# Fitting a minibinder to an AA1-like protein

The site on this AA1-like domain-containing protein from Lasiodiplodia poses a problem of mixed chemistry. Aromatic and aliphatic side chains lie among polar ones, across both strands and loops. A binder must cover the greasy groups without stranding the polar groups away from water or a hydrogen-bond partner. All structures and binding effects here are model predictions, not experimental findings.

Target sequence: MHTTSFLTFFGLAVGTLAAPAPQIPADQASDNILPMEVYNLWWTTKNAIHFFVMDRNTNTTATCEAADVQAQQRYDCDTNARFFFNDDNSVLDIEWTWGKDITGSGTVETPLEIWTCVNATAQFEAGCLAGPLDVPFKIVS

Starting minibinder: GRKRYEPSPAVEEFMREVEAEYGVTVEIYELPPGEPGADELVEVEVRAPSGRVERQPAPRDDKVIIIVIAALVVKALQ

Predicted starting complex, target first:
Amino acid sequence: MHTTSFLTFFGLAVGTLAAPAPQIPADQASDNILPMEVYNLWWTTKNAIHFFVMDRNTNTTATCEAADVQAQQRYDCDTNARFFFNDDNSVLDIEWTWGKDITGSGTVETPLEIWTCVNATAQFEAGCLAGPLDVPFKIVS
Amino acid sequence: GRKRYEPSPAVEEFMREVEAEYGVTVEIYELPPGEPGADELVEVEVRAPSGRVERQPAPRDDKVIIIVIAALVVKALQ
């Protein structure tokens, strides 16, 4: 029996069911878009990514994941959102669509120092956790 | 006045194990009503013996809460 089991550990993947796209109020379609929040940004040693994006404008959350994340590859979240990481995974790009017509986007830096790494346990595989991160957002269409 | 979140048996067991193993205190709180995400999120707090406190929100999902606890223990003991 070892007393330091998870201080030397990393890992786990999480998924959820998609929710319907929320409706953005018309008065929030302007430049006055609240920053989104990325939280529980979880990157496993099997190169799986899992995180949540909360749209503070509509109090709606998307679950985003990819089983083997590739740089510069876009992935759809369960609702509203899409994401990708840049060439060296130092920038996370989020795109959010409200209804059919309104799209916004934002980026946030993900430098190595924001990550806290945990070794695997019986409950989760090895990985690194980051966040919460504020993502400044602008309407692009 | 923060209101405590009642963890499941699995989360409570993990909390007790890490508290015993590392000498930390783990508490989980509900967010104040009306805050963004209050219906869906909790606040995980870990306090080290040094007095350092680390906090992070988590959804009400046992596996995510457990991962967040583990990461906050690592941060608090650094």

Each design mutates the baseline, the best binder so far.

## The third strand and its neighbors

The first design changes E to P at position 21 and P to A at position 57. The predicted verdict is strongly detrimental. Binder P57 in strand 3 lies against target P132 and makes a backbone hydrogen bond to target N40, but the variant has no reliable pose. Proline may disrupt helix 1, or alanine may loosen the strand.

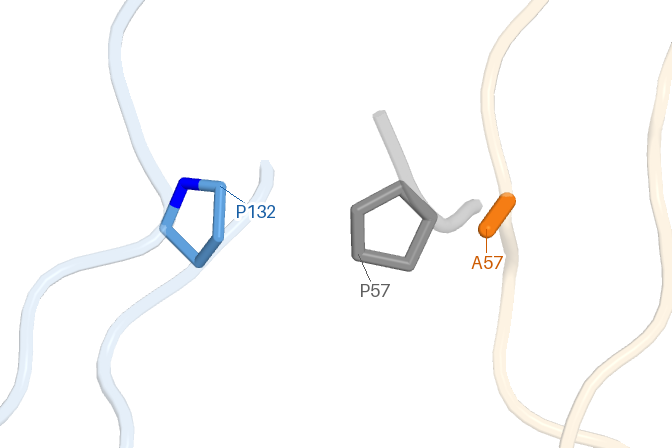
P to A at position 57 near target P132, with the old side chain gray, the new one orange and target residues blue. Throughout, dashed lines are the polar contacts of just the one model drawn; the text counts only contacts that most of the models share.

With A to V at position 58 and D to L at loop position 61, the binder is predicted to fall far below the baseline. Position 58 still only grazes target N40, and 61 still has no steady partner. Binder P57 loses target P132, so the strand may be disturbed indirectly.

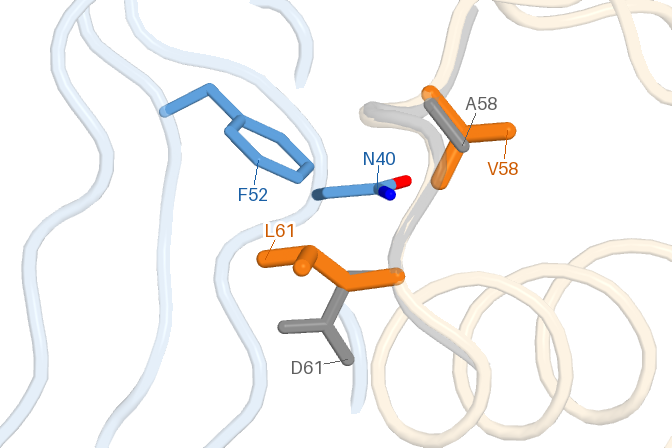
A to V at position 58 and D to L at position 61 near target N40 and F52, with the old binder superimposed on the new pose.

## The two helices

When E to Q at position 40 and I to Y at position 66 are modeled, the complex is stabilized. The binder's loop residue 40 keeps its hydrogen bond to target T61. In helix 2, Y66 covers target Q123 and F124 as isoleucine did, while binder I67 gains target L129. An aromatic ring plausibly suits this surface, though either mutation could be responsible. Both enter the baseline.

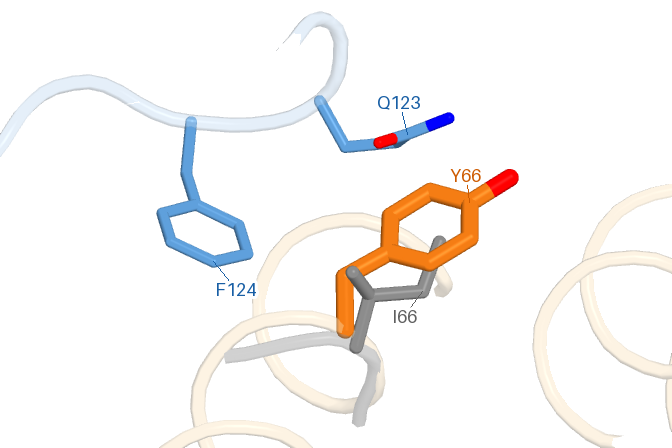
I to Y at position 66 beside target Q123 and F124.

For the binder carrying Y to K at position 66 and I to L at position 67, predicted association is strongly disfavored. Lysine trades packing on target Q123 and F124 for a hydrogen bond to Q123. Leucine retains target W42 and F124 but misses L129. The new polar contact apparently cannot repay the lost packing.

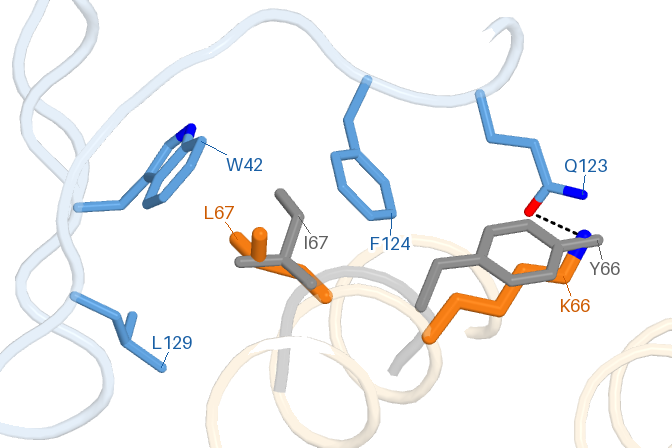
Y to K at position 66 and I to L at position 67 among target W42, Q123, F124 and L129.

Changing E to D at position 17 and V to I at position 18 is computed to be inconsequential. Neither helix 1 residue has a steady target contact in this comparison, before or after, which may explain the tolerance. The baseline stands.

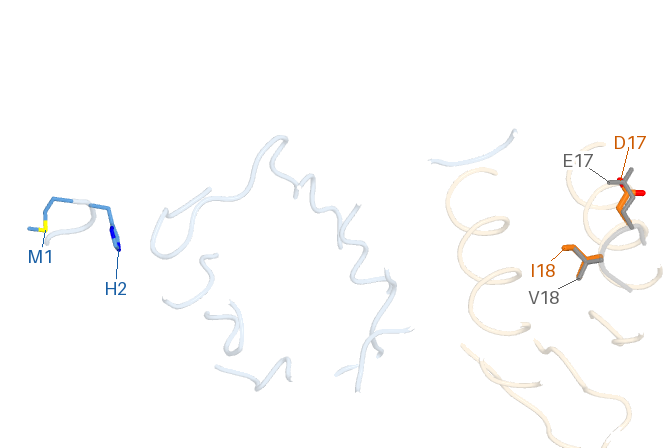
E to D at position 17 and V to I at position 18 near target M1 and H2.

With A to L at position 71 and V to K at position 74, the modeled binder badly underperforms the baseline. Leucine keeps alanine's partners, target T116 and L129. Lysine abandons valine's packing on target F6, L7, F10 and T116 and hydrogen-bonds to the target's C117 backbone. The pose shifts and binder Y22 loses packing, suggesting that charge or bulk fits poorly here.

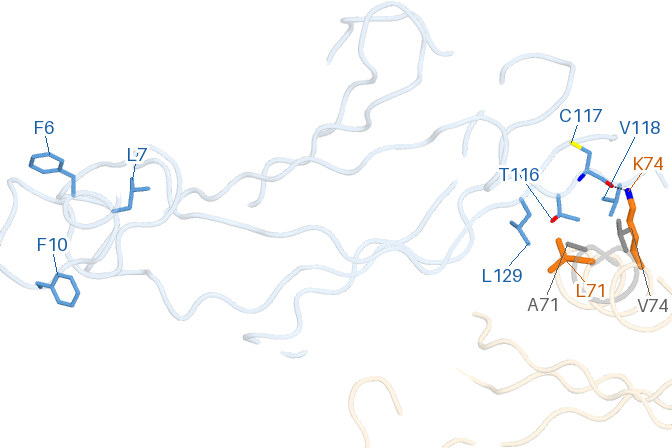
A to L at position 71 and V to K at position 74 near target F6, L7, F10, T116, C117 and L129.

## Around target L129 and F124

When Q to N at position 40 and Q to M at position 56 are modeled, the complex becomes more stable. Binder residue 40 lets go of target T61. Residue 56 exchanges its P132 packing and hydrogen bonds to target N40 and the G131 backbone for packing on target L129. Nonpolar contact may be worth more here than bonds that water can also supply. Both mutations carry forward.

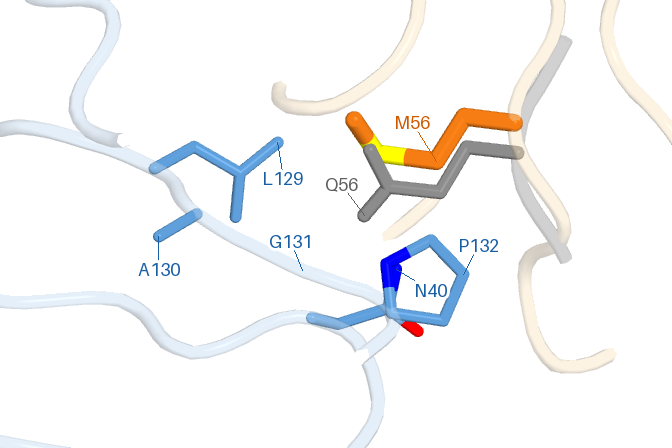
Q to M at position 56 near target N40, L129, G131 and P132.

For the binder carrying E to D at position 43 and Y to F at position 66, predicted association is on par with the baseline. Position 43 has no steady partner, and phenylalanine covers target Q123 and F124 just as tyrosine does. The hydroxyl seems dispensable, but Y66 stays.

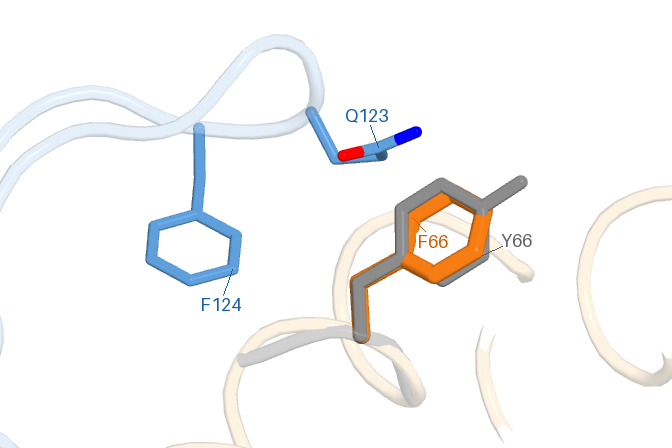
Y to F at position 66 against target Q123 and F124.

The pairing of E to H at position 17 with I to M at position 67 is predicted to be highly detrimental. Position 17 loses only a faint touch on target T3. Methionine, like leucine, holds target W42 and F124 but loses L129, hinting that isoleucine's shape matters.

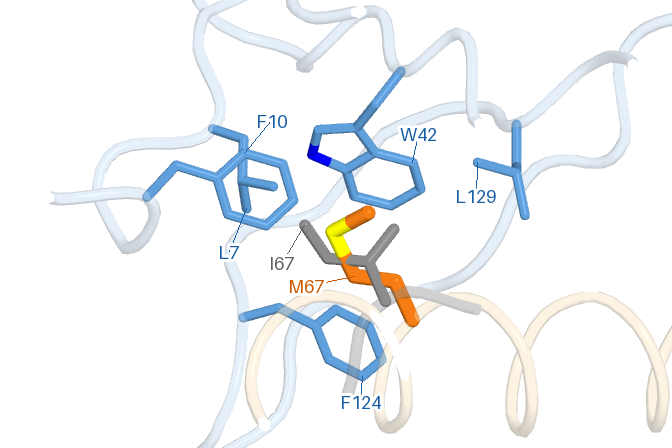
I to M at position 67 among target W42, F124 and L129.

With P to N at position 59 and V to H at position 68, the binder appears in the model to match the baseline. Binder N59 keeps target F52 and adds a backbone hydrogen bond to target N40. Binder H68 also bonds to that asparagine and presses against target L129. These extra contacts bring no net gain, perhaps because burying polar groups has a cost, and neither mutation is kept.

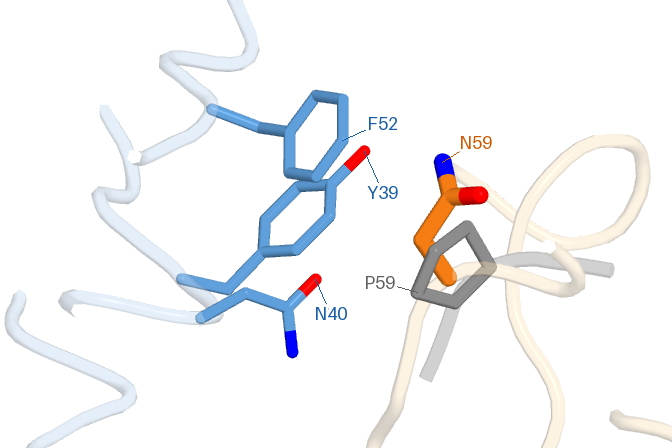
P to N at position 59 near target Y39, N40 and F52.

## The middle of the second helix

When I to V at position 67 and A to I at position 71 are modeled, the complex is destabilized. Valine keeps all of isoleucine's partners, and binder I71 adds target C117 and V118. The contacts do not explain the loss, though looser filling at 67 or crowding at 71 might.

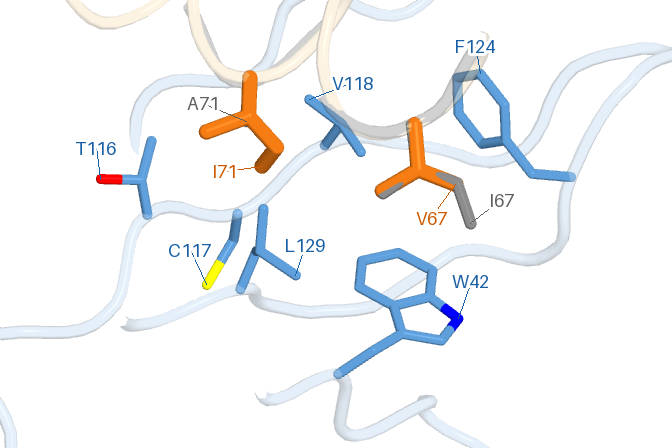
I to V at position 67 and A to I at position 71 near target W42, T116, C117, V118, F124 and L129.

For the binder carrying I to W at position 67 and Q to L at position 78, computed association is heavily disfavored. No dependable pose emerges. Terminal Q78 has no steady contact to lose, so the likelier cause is an indole too large for the space among target W42, F124 and L129.

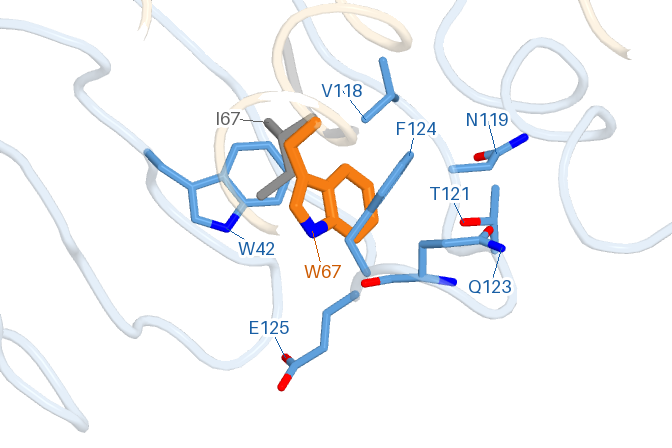
I to W at position 67 near target W42, V118 and F124, with the variant superimposed on the earlier pose.

Changing F to M at position 14 and I to F at position 67 earns a sharply detrimental prediction. Again the pose is uncertain. A ring at 67 may be too bulky, but the design also removes binder F14, which rests on target T3 and Q123.

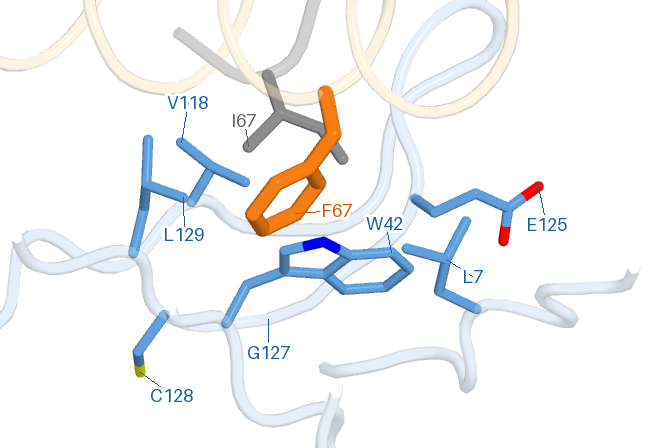
I to F at position 67 near target L7, W42, V118 and L129.

## The strands and the flanks of the second helix

With L to I at position 41 and P to G at position 59, the binder is predicted to outbind the baseline. In strand 2, isoleucine keeps target Y39 and adds M54. Glycine gives up target F52 but makes a backbone hydrogen bond to target N40, plausibly through the NH that proline lacks. Binder K63 also gains target F124. Asparagine at 59 made such a bond without a net gain, so it may not be the whole explanation. Both mutations join the baseline.

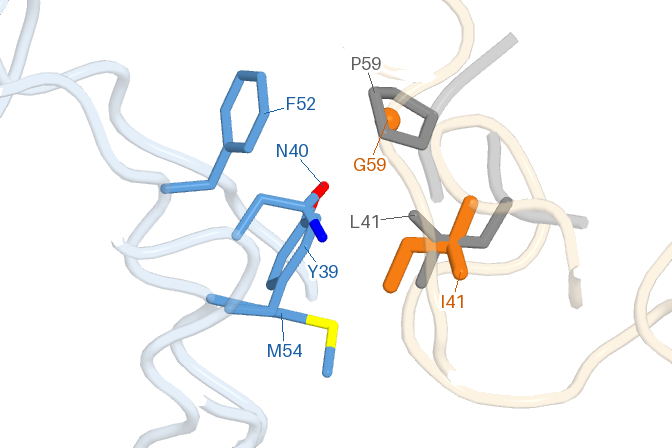
L to I at position 41 and P to G at position 59 near target Y39, N40, F52 and M54.

When A to S at position 71 and K to T at position 75 are modeled, the complex is essentially unaffected. Both positions loosen their hold on target T116, while serine keeps target L129. Close packing on that threonine from these positions seems optional. The baseline is unchanged.

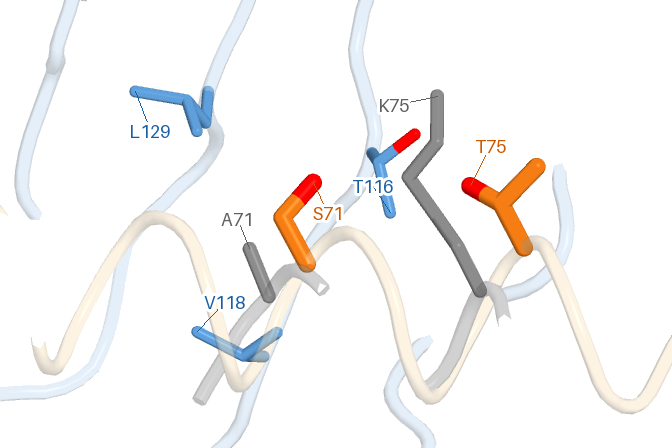
A to S at position 71 and K to T at position 75 near target T116, V118 and L129.

For the binder carrying A to F at position 58 and Y to K at position 66, predicted association is far weaker than the baseline's. Binder F58 only brushes target Y39 and N40. Lysine bonds to target Q123 and this time retains the packing at 66, but binder P36, K63 and A70 lose contacts. Both mutations echo earlier losses, so neither can be singled out.

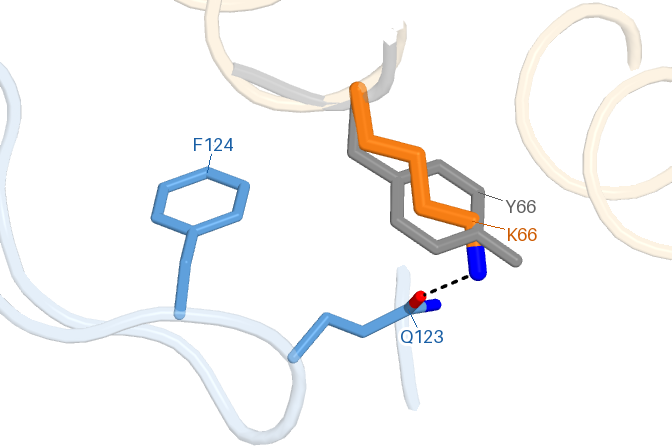
Y to K at position 66 beside target Q123 and F124.

## What the target wants

The best design carries binder N40, I41, M56, G59 and Y66. It has a confidently modeled interface and is predicted to bind far better than the start.

Final sequence: GRKRYEPSPAVEEFMREVEAEYGVTVEIYELPPGEPGADNIVEVEVRAPSGRVERMPAGRDDKVIYIVIAALVVKALQ

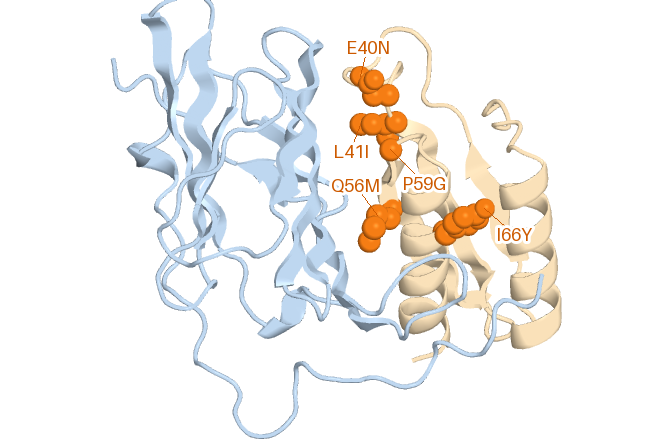
The final complex, with the target pale blue, the binder pale orange and side chains that differ from the start as orange spheres.

Every design pairs mutations, so preferences at single positions are inferences. The predictions favor a nonpolar face on helix 2: isoleucine at 67 against target W42, F124 and L129, an aromatic ring at 66 over Q123 and F124, a small residue at 71, and valine at 74. Binder F14, V18 and Y22 cover the target's N-terminal segment.

On the strands, the predictions favor isoleucine at 41 against target Y39 and M54, methionine at 56 against target L129, and P57 and G59 offering backbone hydrogen bonds to target N40. They disfavor designs with lysine at 66 or 74, larger residues at 58 or 71, proline at 21, or any tested replacement of I67. At this site, close fit appears to matter more than added contacts.